Designing a minibinder against a Parcubacteria nucleoside 2-deoxyribosyltransferase

A tyrosine, able both to pack and to hydrogen-bond, marks one end of a largely helical site on this nucleoside 2-deoxyribosyltransferase from the Parcubacteria group.

Target: MAKKLVFLGGTAANNAWREGIIEVLVAEGVDREALFNPVVKDWNDEAQRREEAAKAGASHLLFYIADPQQDGNPLSAYSMVEATMALYDKADRTVVVFDTEGMGGHPQKAMSQTAKVLKARFPEARIFVARQDAINWLVTELK

Starting binder, 63 residues: HDRDRDRDEDRFARRLREDVEEILEQFLEDMDDPDEYREVRREAFEYLDDEVAARRRRRRRRR

Modelled complex:
Amino acid sequence: MAKKLVFLGGTAANNAWREGIIEVLVAEGVDREALFNPVVKDWNDEAQRREEAAKAGASHLLFYIADPQQDGNPLSAYSMVEATMALYDKADRTVVVFDTEGMGGHPQKAMSQTAKVLKARFPEARIFVARQDAINWLVTELK
Amino acid sequence: HDRDRDRDEDRFARRLREDVEEILEQFLEDMDDPDEYREVRREAFEYLDDEVAARRRRRRRRR
Repeated sequence: MAKKLVFLGGTAANNAWREGIIEVLVAEGVDREALFNPVVKDWNDEAQRREEAAKAGASHLLFYIADPQQDGNPLSAYSMVEATMALYDKADRTVVVFDTEGMGGHPQKAMSQTAKVLKARFPEARIFVARQDAINWLVTELK
Repeated sequence: HDRDRDRDEDRFARRLREDVEEILEQFLEDMDDPDEYREVRREAFEYLDDEVAARRRRRRRRR
């Protein structure tokens, strides 16, 4: 595992979080080529194949989970499936962020309870409620 | 084909589905529209089934 690649999974409805995390990681010295953003403007079969390959082969995976009711986005539920599968196969290199700070203040009870369920099932997993904790971990892993 | 591997993958898929069921129940508990809830849940489990099938194909290949 000499090559580092981070899959930036999670809520598709708000891609600003990916751009923000990428900017911070690059500012900390992480190679931009190590950061895979699966979002493209013109979705096509090649983009799908690249995403599937990156997710399967990534050295690290990030899943950023937003409040599904505020986003109104079924892709957040898809991200929960993706994150759970990654925790089964790759717990030591997967981080999940339930970022309620970005969704209008006080954490939602549902997301807080979901984070507790994941932590109980995967006690070695990195389950955070602040994106900065995930960024700090990735900086350590990628440098 | 390998029946022991198939039984192991069946147990994995069942356990994963049970965990995802509990996780999604918590994650979607505040969704008020019952039709939207059912559709989101249905789509999520359809996606899970596709991803499990893809995982099985990767595990059948030796690297």

That tyrosine is the target's Y88. The binder's first helix runs from it toward target T114, while the second lies along target Y78, V81 and M85. Every structure and every change in binding here is computed, not measured. Swaps always refer to the binder, and each mutant is compared with the working design, the best so far.

1. Q: Could you check whether V20L+F27I+A44P gives the target a stronger partner? A: No, a far weaker one is predicted, with no reliable placement on the target. Binder V20 had touched target T84, and F27 had nestled among target I65, P68, M80 and F98. Reshaping these side chains may spoil the fit, and proline may disrupt the second helix, but the effects cannot be separated. The starting design stays.

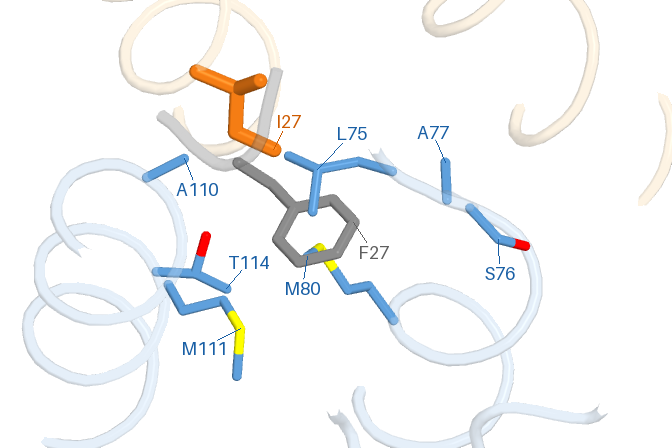
F27I beside target S76, A77, M80 and T114, with the old side chain gray, the new one orange and target residues blue. In every panel, a dashed line is a polar contact in that particular model; the text follows the consensus of the predictions, so the two can differ.

2. Q: Is it true that F12H+E36I+Y47F leaves binding unaffected? A: Yes, essentially, in the prediction. Binder F47 loses the tyrosine's hydrogen bonds to target K55 and E82 but still lies against Y78, V81 and E82, suggesting the hydroxyl is dispensable. Binder H12 only grazes target Y88, and position 36 makes no lasting contact. These swaps are not kept.

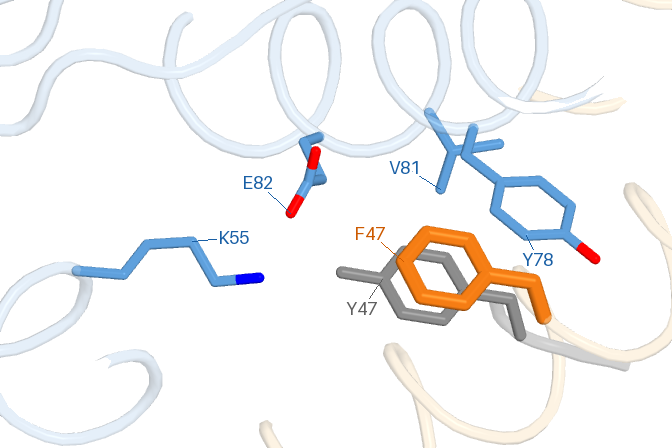
Y47F with target K55, Y78, V81 and E82.

3. Q: Is binding better after R15L+L16M+E29W, or not? A: It is predicted to be far worse. Binder M16 retains target M85 and Y88 but loses the leucine's contact with T84. Binder L15 gains a backbone hydrogen bond to target Y88, and W29 meets target K109. These modest changes hardly explain so large a drop, and the mutant is discarded.

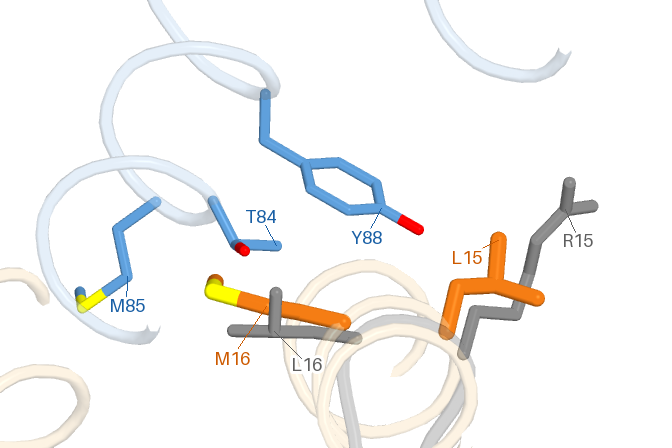
L16M and R15L with target T84, M85 and Y88.

4. Q: Is E29F harmful or helpful to the complex? A: Neither; it is computed to be roughly neutral. The binder's loop glutamate only brushed target K109 and A110. The new ring rests on A110, perhaps too small a surface to matter. The starting design remains.

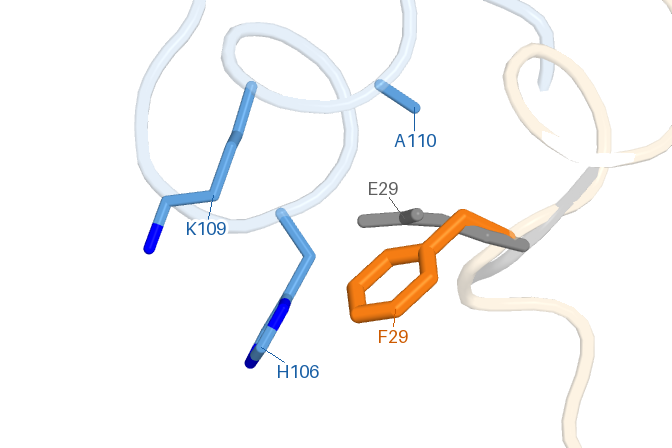
E29F near target H106, K109 and A110.

5. Q: Does the binder bind better with Q26V+E29D+D30S? A: Yes, the model says better. Binder V26 adds target Q113 to the existing T114 contact. In the loop, binder D29 hydrogen-bonds to target H106, while S30 keeps the backbone bond to target Q69 and settles against H106 and P107. Shorter side chains may let this stretch sit closer, though no one swap can be credited. This becomes the working design.

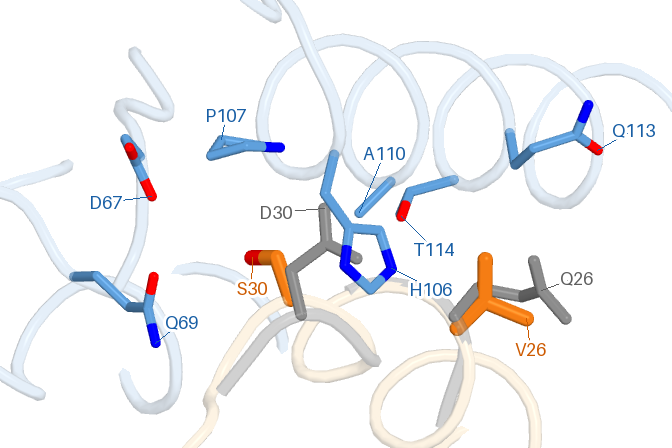
D30S and Q26V with target Q69, H106, P107, Q113 and T114.

6. Q: Does F12Y give the target a stronger partner? A: Yes, a stronger one is predicted. The ring, on the binder's first helix, still lies against target Y88 and now also touches and hydrogen-bonds to D89. The added hydroxyl probably explains the gain, supplying a donor for that carboxylate without sacrificing aromatic packing. Y12 joins the working design.

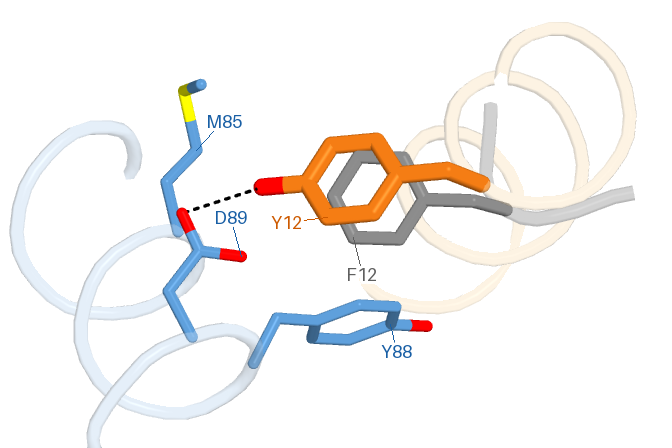
F12Y with target M85, Y88 and D89.

7. Q: Would Y12K+D19E+L24D leave binding unaffected? A: No, binding is expected to drop. Binder K12 loses target D89 and keeps only a backbone bond to Y88. Binder E19 preserves the salt bridge to target R121 but not the hydrogen bond to Y88. Binder D24 gives up the leucine's contacts with target A77 and M80, nonpolar neighbours ill suited to a charge. The binder shifts, and any of these losses could contribute. None of the swaps is kept.

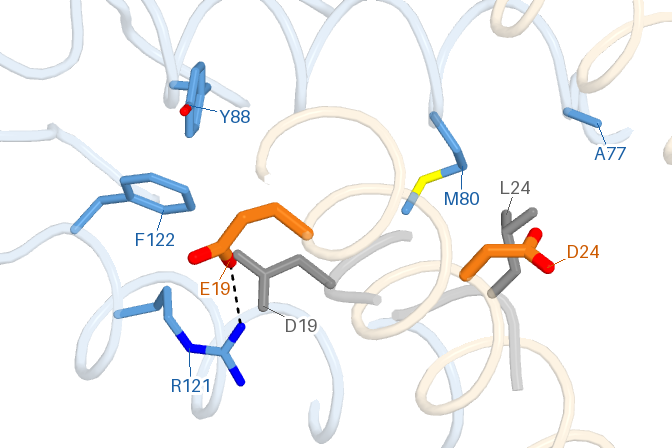
D19E and L24D with target A77, M80, Y88 and R121.

8. Q: Is binding better after H1G+R15D+E51Q, or not? A: Better, by the prediction. On the second helix, binder E51 formed a salt bridge with target K55 but sat close to the like-charged E52. Q51 hydrogen-bonds to K55 and still touches M85, plausibly relieving the repulsion. Binder D15 meets target Y88 as the arginine did, and position 1 has no lasting contact. Individual shares are unknown, and all three swaps enter the working design.

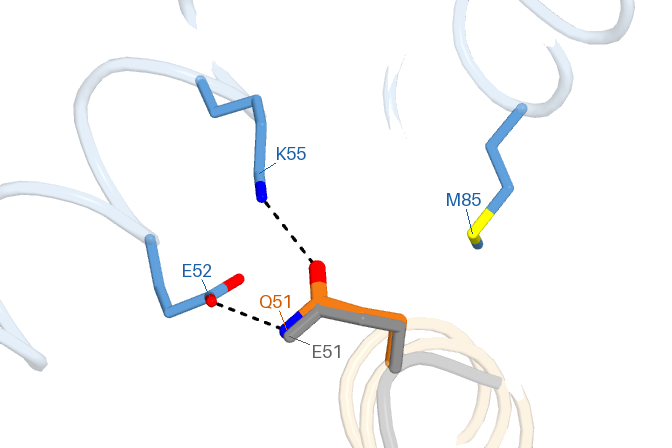
E51Q with target E52, K55 and M85.

9. Q: Is F27Y+E43W+Y47I harmful or helpful? A: Harmful, as modelled. Binder Y27 gains a hydrogen bond to the backbone of target A66 but loses F98, and binder W43 reaches target P74. Binder I47 keeps target Y78 and V81 but loses E82 altogether. A hydroxyl in a greasy pocket or the missing ring at 47 could be responsible. The working design stands.

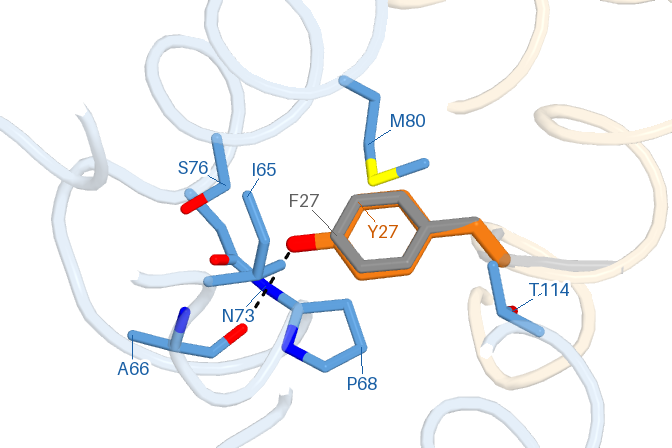
F27Y with target I65, A66, P68, M80 and T114.

10. Q: Does the binder bind better with V20N? A: No, far worse in the prediction. Binder N20 still touches target T84 and adds M85, but nearby contacts are lost, including binder L16 with T84 and Y12's packing on target D89. An amide probably pays to shed water here without finding a partner, and it also suits a helix poorly. V20 stays.

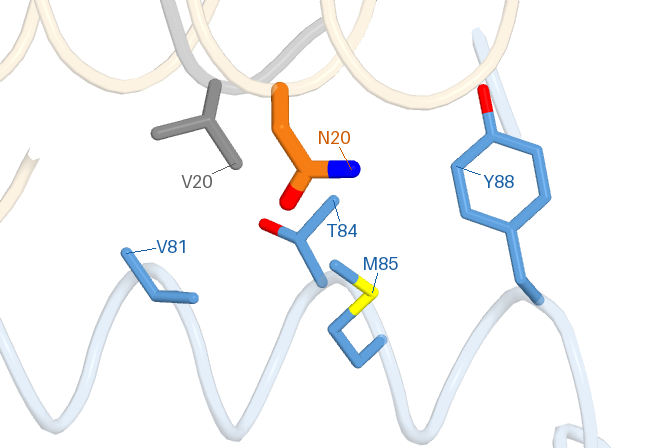
V20N with target V81, T84, M85 and Y88.

11. Q: Does L16E+I23Q+Y47F give the target a stronger partner? A: No, a much weaker one is predicted, and no dependable complex emerges. Binder L16 had covered target T84, M85 and Y88, and I23 had met target L118. Since Y47F was tolerated in mutant 2, the two polar substitutions on the first helix's hydrophobic face are the likelier culprits. The mutant is dropped.

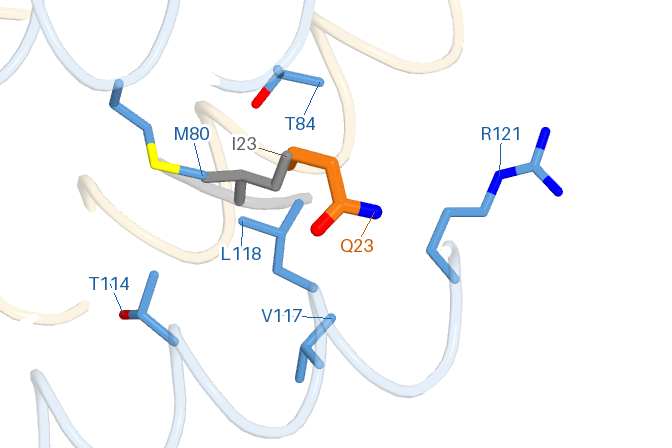
I23Q with target M80, T84, V117 and L118.

12. Q: Is it true that V52I leaves binding unaffected? A: Yes, the computed binding is essentially unchanged. Either side chain on the second helix only skims target M85, although binder L48 now touches that methionine. Position 52 seems too peripheral for an extra carbon to count, and valine is retained.

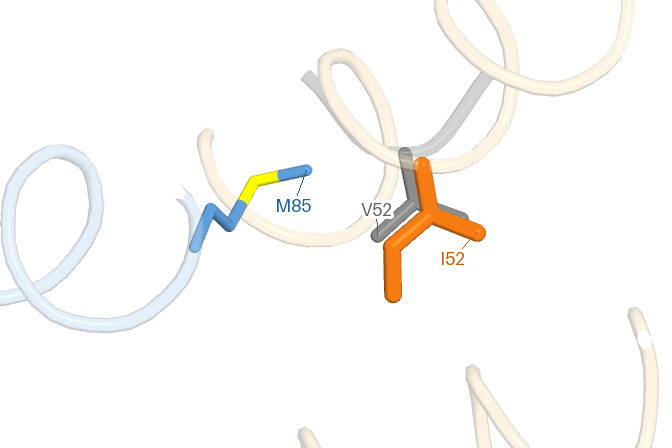
V52I near target M85.

13. Q: Is binding better after D33S, or not? A: Not better; it is predicted to be unchanged. Neither residue at this binder loop position holds a contact with the target, which probably explains why removing the charge matters little. D33 stays.

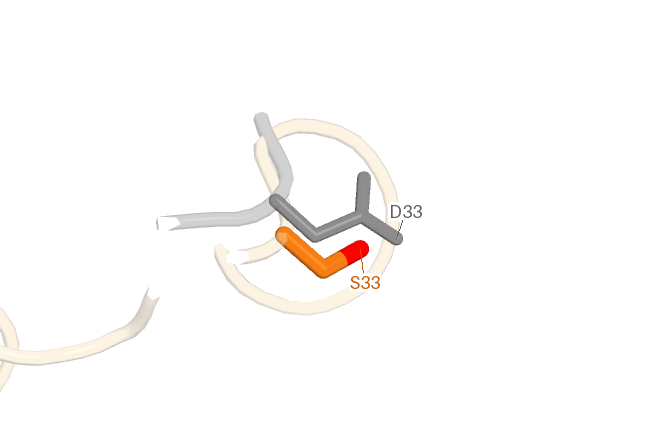
D33S, with no target residue close enough to draw.

14. Q: Is S30E+E43D+Y47D harmful or helpful? A: Very harmful, in the model. Binder E30 loses the serine's hold on target Q69, H106 and P107, while D43 makes only glancing contact with target Y78. Binder D47 hydrogen-bonds to Y78 and touches M85 but leaves V81 and E82. The binder shifts, and its Y12 loses target D89. A crowded loop and an acid replacing the ring near E82 are both plausible causes. The working design is unchanged.

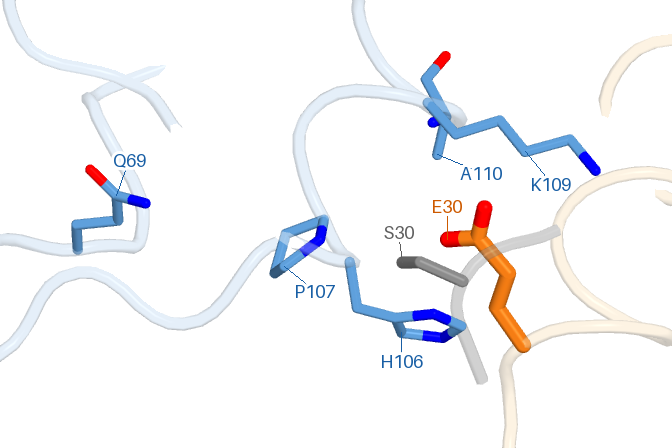
S30E with target Q69, H106, P107, K109 and A110.

15. Q: Does the binder bind better with F27L+D29E+D32V? A: No, about the same is predicted. Binder L27 keeps target M80 and T114 and adds M111, but loses I65, P68, S76 and F98. Binder E29 lets go of target H106, and V32 has no lasting contact. Binder L28 now meets target P68, and M31 takes over the backbone bond to Q69 from S30, which may compensate. The swaps are not adopted.

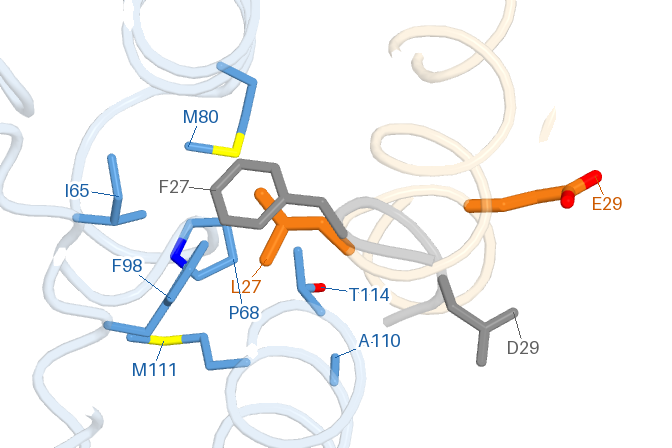
F27L and D29E with target I65, P68, M80, F98, M111 and T114.

16. Q: Does E22F give the target a stronger partner? A: No, the prediction is an equivalent one. The first-helix glutamate merely grazed target V117, whereas the ring rests against it, as binder V26 now does too. Added packing at this edge apparently brings little, and E22 stays.

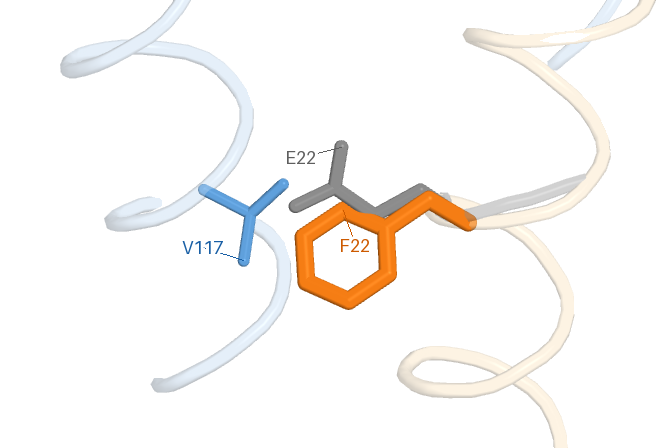
E22F beside target V117.

The best design is mutant 8, carrying H1G+F12Y+R15D+Q26V+E29D+D30S+E51Q. It is predicted to bind far better than the start, with a confidently modelled interface.

Final binder: GDRDRDRDEDRYARDLREDVEEILEVFLDSMDDPDEYREVRREAFEYLDDQVAARRRRRRRRR

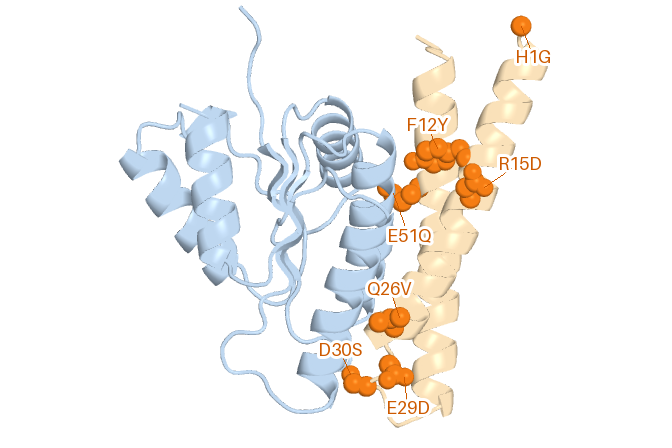
The whole final complex, with the target pale blue, the binder pale orange and side chains that differ from the start as orange spheres.

For this target, the predictions favor a hydrophobic stripe on the binder's first helix: L16 and V20 against target T84, I23 against L118, and L24 against A77 and M80. Binder position 27 suits a large nonpolar side chain near target M80 and T114; phenylalanine fits, and leucine is tolerated alongside other swaps.

Polar contacts border this stripe. Tyrosine at binder 12 reaches target D89, the clearest isolated gain, and binder D19 engages target Y88 and R121. Small residues at binder 26, 29 and 30 are favored as a group near target Q113, H106 and P107. On the second helix, the predictions favor an aromatic ring at 47 over target Y78 and V81 and, less certainly, a neutral amide at 51 beside target E52 and K55.

Avoid polar residues in the stripe, most clearly at 20. Proline at 44, glutamate at 30 and loss of the ring at 47 are suspect, though each appears only in combination. Extra hydrophobic bulk at 22, 29 or 52 brings no predicted benefit.